The target was a DUF4326 domain-containing protein from a Caulobacteraceae bacterium, and the sequence used may represent just one domain of it.

Target sequence: MHDKTTVVHNKKTPYEIYIGRPSKWGNPFKVGIHGKRGECIELYRDWIHQPKQKELFDAAQKELKGKVLGCWCSPNPCHGDVLKEIVDSL

Starting minibinder, 93 residues: MSLEERLRLMERVAREVMRTRSFSSDREAYEALEEALRNNGVSESEYDVDVVRLDGDVYVLMLGGGIELILKFVIRNGRIVFKSKTIDPFEPQ

Predicted starting complex, target first:
Amino acid sequence: MHDKTTVVHNKKTPYEIYIGRPSKWGNPFKVGIHGKRGECIELYRDWIHQPKQKELFDAAQKELKGKVLGCWCSPNPCHGDVLKEIVDSL
Amino acid sequence: MSLEERLRLMERVAREVMRTRSFSSDREAYEALEEALRNNGVSESEYDVDVVRLDGDVYVLMLGGGIELILKFVIRNGRIVFKSKTIDPFEPQ
């Protein structure tokens, strides 16, 4: 049984790891530049699964598992949901 | 106040707070920064602010007016020293 990773709003809920910019977890695809919110989240999903991003992908599974992740967007959909999926898939 | 003037004011306020205070926690730094911004006429309705620590460095994050302003500070001899800033577009959530 694994502990579940959660995503919270950094200003509404205590968190352990900040995942927004400028952290390494931040979504490099900006809403309004690279697309709408949903499009930027899918760009992030594709990007972090690229072989070139293997170190970051592995770091997410190692460092974020079971942690409370803080970002500006929760409860709205965001890249934190992608990170949670990666970690929870273990 | 123009967006540019507000951004300069917010940067000035944040740098002064971080220069003159020592903080036992990121929460304490955040609260001091919020108070200083209010005292300088920056409404809470115009921005969101946080203070986070990443890899030993301190970052002040300020979001508002469609802008993401990030100030980086380093710790030198126990003091918080301004290092750099970035300004990027940010679509409100």

The site consisted mostly of loops. There the target offered aromatic rings (Y15, Y18, W72), a proline (P22) and positively charged side chains (K11, R21, K30, R37), which the starting binder met with its strands, its second helix and its C-terminal tail. All structures and binding effects described here were computed by a predictive model, not measured. Each mutant was made from, and compared with, the best design up to that point, called the baseline.

## Mutant 1: E91→D

E91, in the binder's tail, lay against target V31. Shortening it to aspartate left predicted binding about the same, and the change was not kept. D91 still touched V31, and its backbone and that of binder P92 formed hydrogen bonds to target R37. Extra hydrogen bonds need not bring a net benefit, since polar groups give up bonds to water to make them.

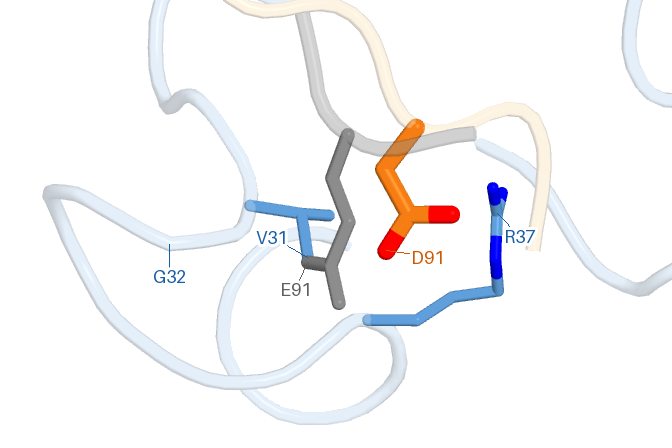
E91→D beside target V31, G32 and R37, with the old side chain in gray, the new one in orange and target residues in blue. These views use one predicted model apiece and draw its polar contacts as dashes; only those that persist from model to model count as bonds in the text.

## Mutant 2: G64→I

G64, in the binder's second strand, had no consistent contact with the target. With isoleucine there, predicted binding was stronger, and this mutant became the baseline. I64 made no lasting contact either, so the benefit was presumably indirect. Isoleucine favors strand conformations far more than glycine does and may have steadied the sheet.

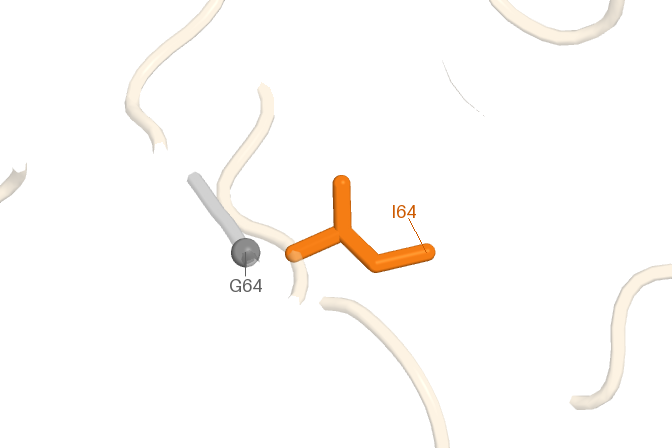
G64→I, with no target residue near enough to be drawn.

## Mutant 3: E34→F and L54→F

Binder E34, in the second helix, formed a salt bridge with target K11, while L54, in the first strand, rested on target P22 and S23. Making both phenylalanine caused a large predicted loss, and the baseline stood. F34 no longer engaged the target, F54 kept the leucine's partners, and binder Y30 settled against K11. The missing salt bridge or an oversized ring at position 54 could each have been responsible.

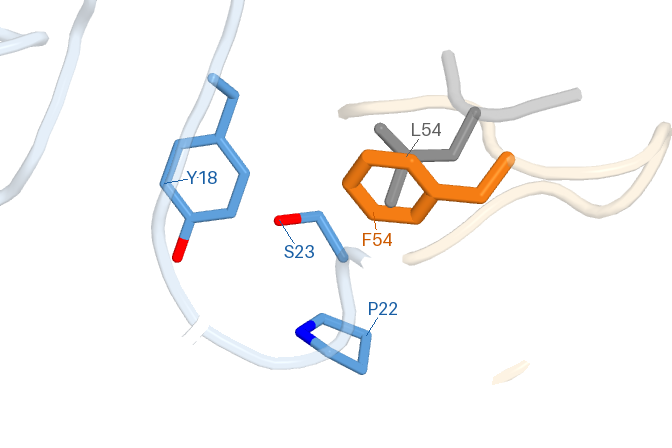
L54→F with target Y18, P22 and S23.

## Mutant 4: V51→A

V51, in the binder's first strand, only grazed target Y15. Predicted binding weakened with alanine, so valine stayed. A51 fell out of contact, and the baseline's hydrogen bond from the backbone of binder E91 to target R37 disappeared. Valine may have mattered more as a support for the strand than as a direct contact.

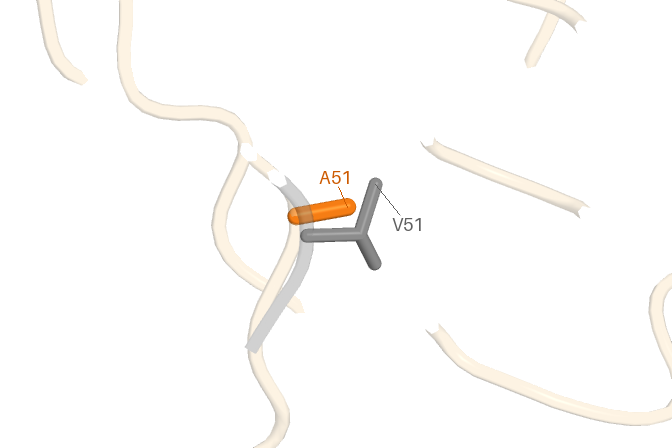
V51→A, with no target residue within drawing range.

## Mutant 5: D50→I

D50, on the same binder strand, hydrogen-bonded to target N10 and Y15 and touched K11 and W72. Isoleucine made little difference to predicted binding and was not adopted. I50 pressed against target N10, K11, Y18 and W72 without the hydrogen bonds, while binder L61 lost touch with W72. Nonpolar packing seems to have roughly repaid what was given up.

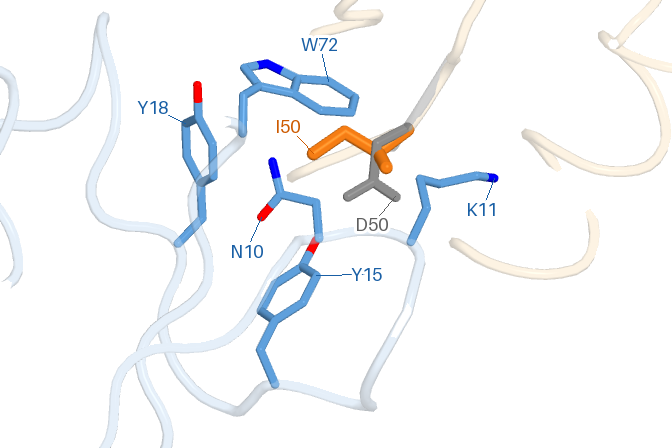
D50→I among target N10, K11, Y15, Y18 and W72.

## Mutant 6: F90→W

F90, in the binder's tail, leaned on target W72. Tryptophan brought a predicted gain and was carried forward. W90 kept the same partner, but the rest of the tail changed its contacts. Binder Q93 now touched and hydrogen-bonded to target N27 and made a backbone-to-backbone hydrogen bond with target G38, while binder E91 lost its backbone bond to R37. The larger ring may have positioned the tail so that its end could dock.

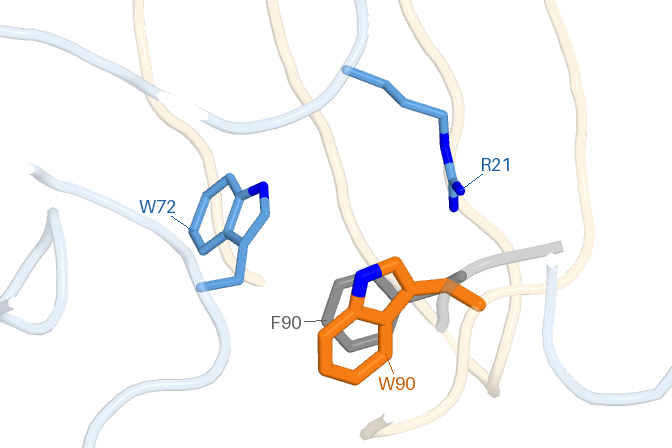
F90→W next to target R21 and W72.

## Mutant 7: L61→Q

L61, in the binder's second strand, sat against the rings of target Y18 and W72. Predicted binding was far weaker with glutamine, and the change was dropped. The binder could no longer be placed reliably on the target, so no new contacts could be read. A likely reason is the cost of burying a polar amide in a nonpolar patch.

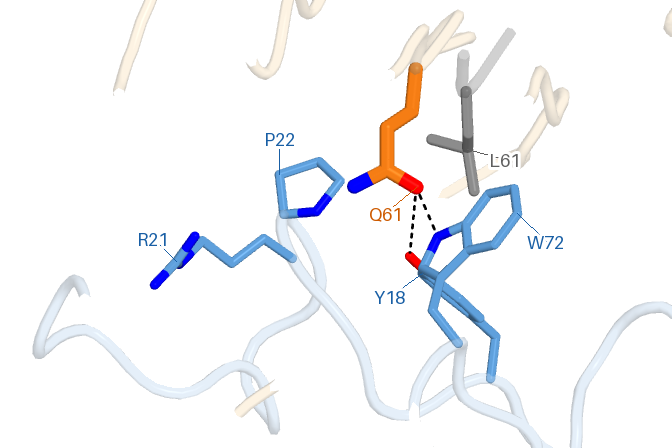
L61→Q with target Y18, R21, P22 and W72.

## Mutant 8: D48→N and D88→R

Binder D48, in the first strand, touched target W72, and D88, in the fourth, made a salt bridge with target K30. Together the changes gave a large predicted loss, and neither was retained. N48 contacted target K11 and W72, while R88 put a positive charge near K30. Binder E91 gained a salt bridge with target R21, but binder V49 and D50 lost their contacts with K11, and L61 its contact with W72. Repulsion from K30 is a plausible cause, although D88→R was not tested alone.

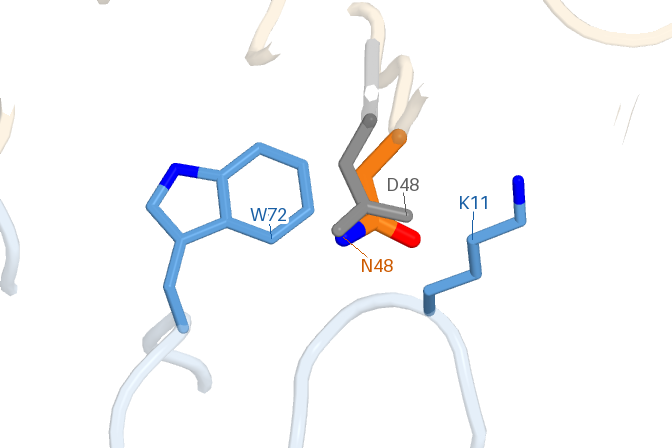
D48→N beside target K11 and W72.

## Mutant 9: M10→I and Y30→E

M10, in the binder's first helix, had no regular partner on the target, and Y30, in the second, only brushed target K11 in this baseline. The double mutant showed stronger predicted binding and took over as the baseline. I10 stayed out of contact, whereas E30 formed a salt bridge with K11. Binder D50 also gained packing against target Y15, and binder L61 parted from target W72. Pairing an acid with the lysine is the most visible explanation, but a contribution from I10 cannot be excluded.

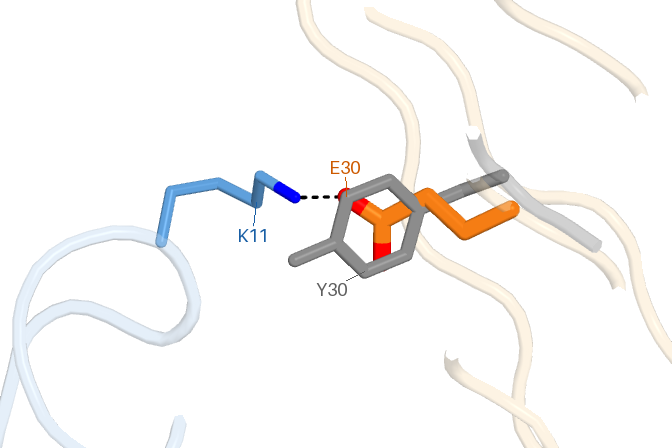
Y30→E with target K11.

## Mutant 10: I70→L

I70, in the binder's third strand, lay across target R21 and P22. Its isomer leucine made predicted binding much weaker and was discarded. L70 reached P22 but no longer R21. Moving the side chain's branch one carbon outward apparently spoiled the fit, even though size and hydrophobicity were preserved.

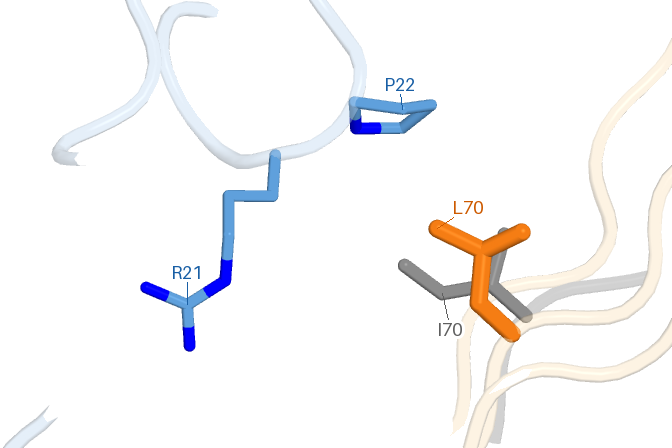
I70→L next to target R21 and P22.

## Mutant 11: Q93→M

Q93, the binder's terminal residue, nestled among target N27, I41, C78 and H79. It hydrogen-bonded to N27 and H79, including the latter's backbone, and its own backbone bonded to that of target G38. A predicted loss followed the change to methionine, so glutamine remained. M93 lay against target R37 and N76 instead, and binder P92 lost contact with R37. Methionine has a similar length but lacks the amide that probably held the tail's end in place.

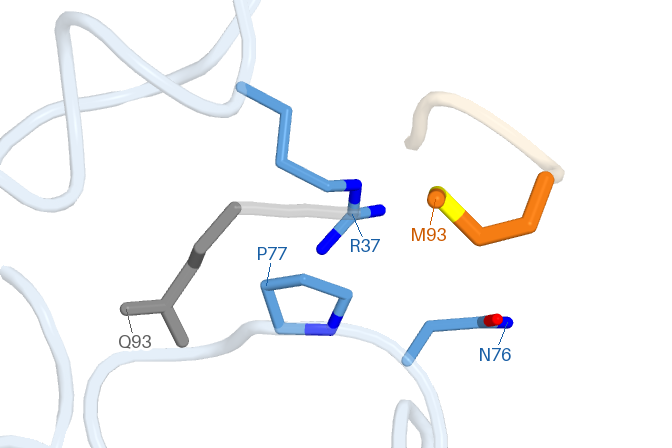
Q93→M with target R37, N76 and P77, the old binder overlaid on the new pose.

## Mutant 12: Q93→A

The same binder glutamine, with its bonds to target N27, G38 and H79, was cut back to alanine. Predicted binding was weaker, and the baseline was unchanged. A93 touched only target N76. Other contacts shifted, with binder P89 meeting target I33 and the backbone of binder E91 bonding to target R37, but these evidently did not compensate. Both replacements suggest that this pocket suited a hydrogen-bonding side chain.

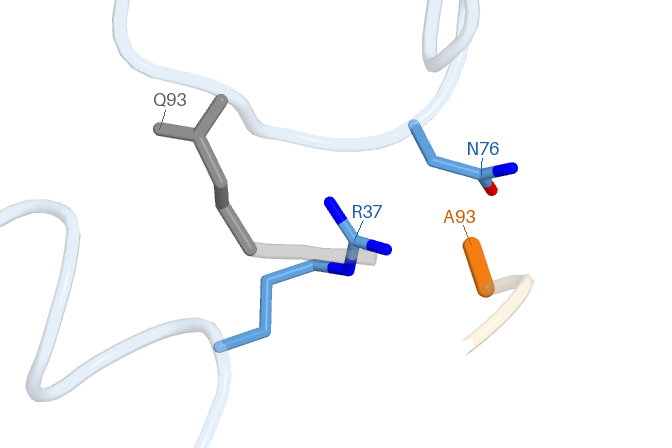
Q93→A with target R37 and N76, the old binder superimposed on the new pose.

## Mutant 13: I70→M

Binder I70, in contact with target R21 and P22, was changed to the unbranched methionine. The result was a predicted loss, and isoleucine was kept. M70 touched both partners, so the contacts alone do not explain it. Taken with the leucine mutant, this suggests a preference for isoleucine's compact, β-branched shape, for packing, for strand stability or both.

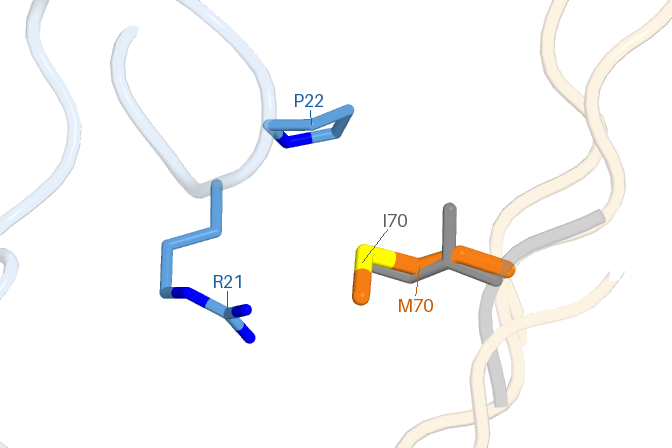
I70→M beside target R21 and P22.

## Mutant 14: L61→F and Q93→A

Binder L61 rested on target Y18, and Q93 occupied the pocket around target N27 and H79. With phenylalanine and alanine in their places, predicted binding fell sharply, and the pair was rejected. No dependable binding arrangement emerged. Because Q93→A alone had cost less, L61→F probably added to the damage, perhaps by crowding the target's rings.

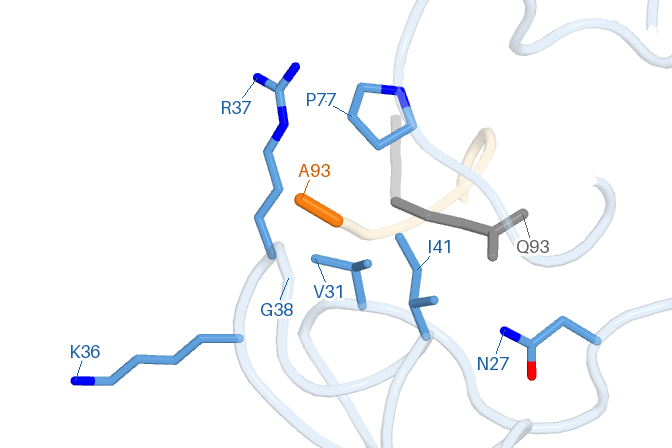
Q93→A near target N27, V31, R37, G38 and I41, the mutant laid onto the earlier design's pose.

## Mutant 15: E31→R and E44→P

Neither E31, in the binder's second helix, nor E44, in a binder loop, made a persistent contact with the target. Predicted binding was essentially unchanged by arginine and proline, and they were not carried forward. The new residues also stayed clear of the target, which may be why such drastic chemical changes were tolerated.

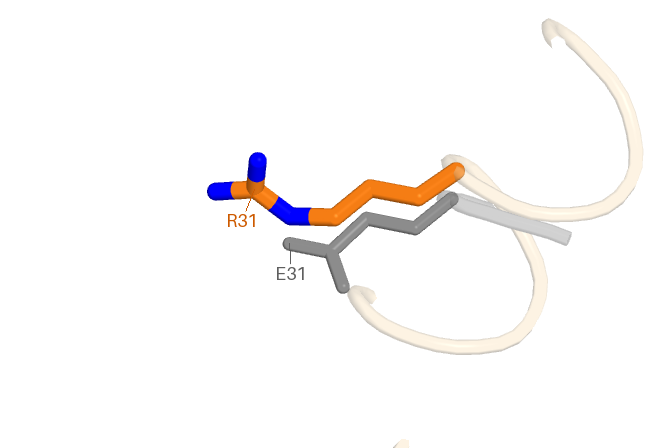
E31→R, with no target residue close enough to appear.

## Mutant 16: M62→F

M62, in the binder's second strand, made only glancing contact with target W72. Phenylalanine gave neither a clear predicted gain nor a loss, and the baseline held. F62 had no stable contact with the target. Side chains alternate between the faces of a strand, so this one probably pointed away from the surface used by binder L61 and L63.

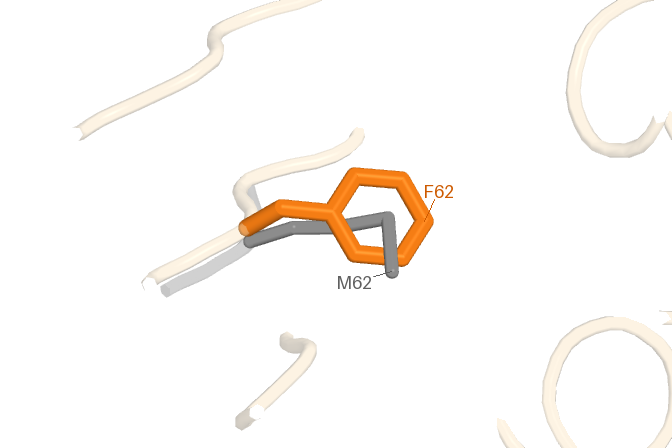
M62→F, with no target residue near enough to show.

## Mutant 17: V49→L

V49, in the binder's first strand, hydrogen-bonded to target K11 through its backbone. Predicted binding stayed about level with leucine, which was not adopted. L49 preserved the bond, although binder W90 lost contact with target W72. A main-chain bond can survive a side-chain change if the strand stays in place, as it apparently did here.

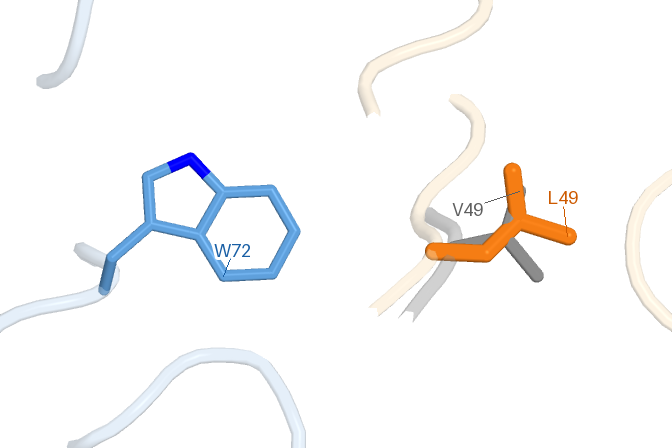
V49→L with target W72.

## Mutant 18: L54→K and L61→V

Binder L54 covered target P22 and S23, and L61 met target Y18. The changes to lysine and valine produced a large predicted loss, so both leucines stayed. K54 exchanged its packing for a hydrogen bond to the backbone of P22, and V61 touched target W72 instead of Y18. Poorer nonpolar coverage of Y18 and P22 is a likely reason, but the blame cannot be divided between the changes.

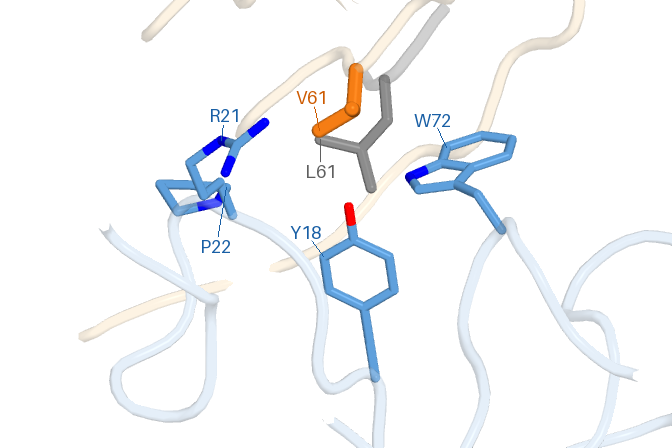
L61→V among target Y18, R21, P22 and W72.

## The resulting design

The best design overall was mutant 9, which carried M10→I, Y30→E, G64→I and F90→W. Its predicted binding was far stronger than that of the starting binder, and its interface was modelled with confidence.

Final sequence: MSLEERLRLIERVAREVMRTRSFSSDREAEEALEEALRNNGVSESEYDVDVVRLDGDVYVLMLIGGIELILKFVIRNGRIVFKSKTIDPWEPQ

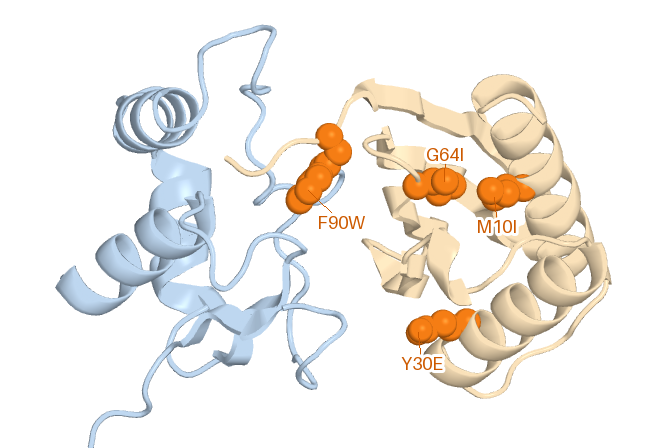
The whole final complex, with the target in pale blue, the binder in pale orange and side chains that differ from the start as orange spheres.

## What this target wants from a binder

The predictions favored a closely fitted nonpolar sheet face, with binder V52 and L61 on target Y18, L54 and Y59 on target P22, L63 on target W72, and I70 across target R21 and P22. Leucine at 61 and isoleucine at 70 were preferred to every alternative tried. Leucine also looked safest at 54, though it was only changed alongside other residues.

Around that face, the predictions favored acids opposite the target's positive charges: binder E30 with K11, E68 with R21 and D88 with K30. E68 was never varied, and the evidence for the others came from double mutants. Binder position 49 bonded through its backbone and tolerated leucine, while position 50 accepted either aspartate or isoleucine.

In the binder's tail, predicted binding was best with tryptophan at 90, against target W72, and glutamine at 93, bonded to target N27, G38 and H79. The β-branched binder residues V51 and I64 were favored despite little or no direct contact. The predictions argued against a polar or resized side chain at 61, a reshaped one at 70, a nonpolar one at 93 and, more tentatively, a positive charge facing target K30.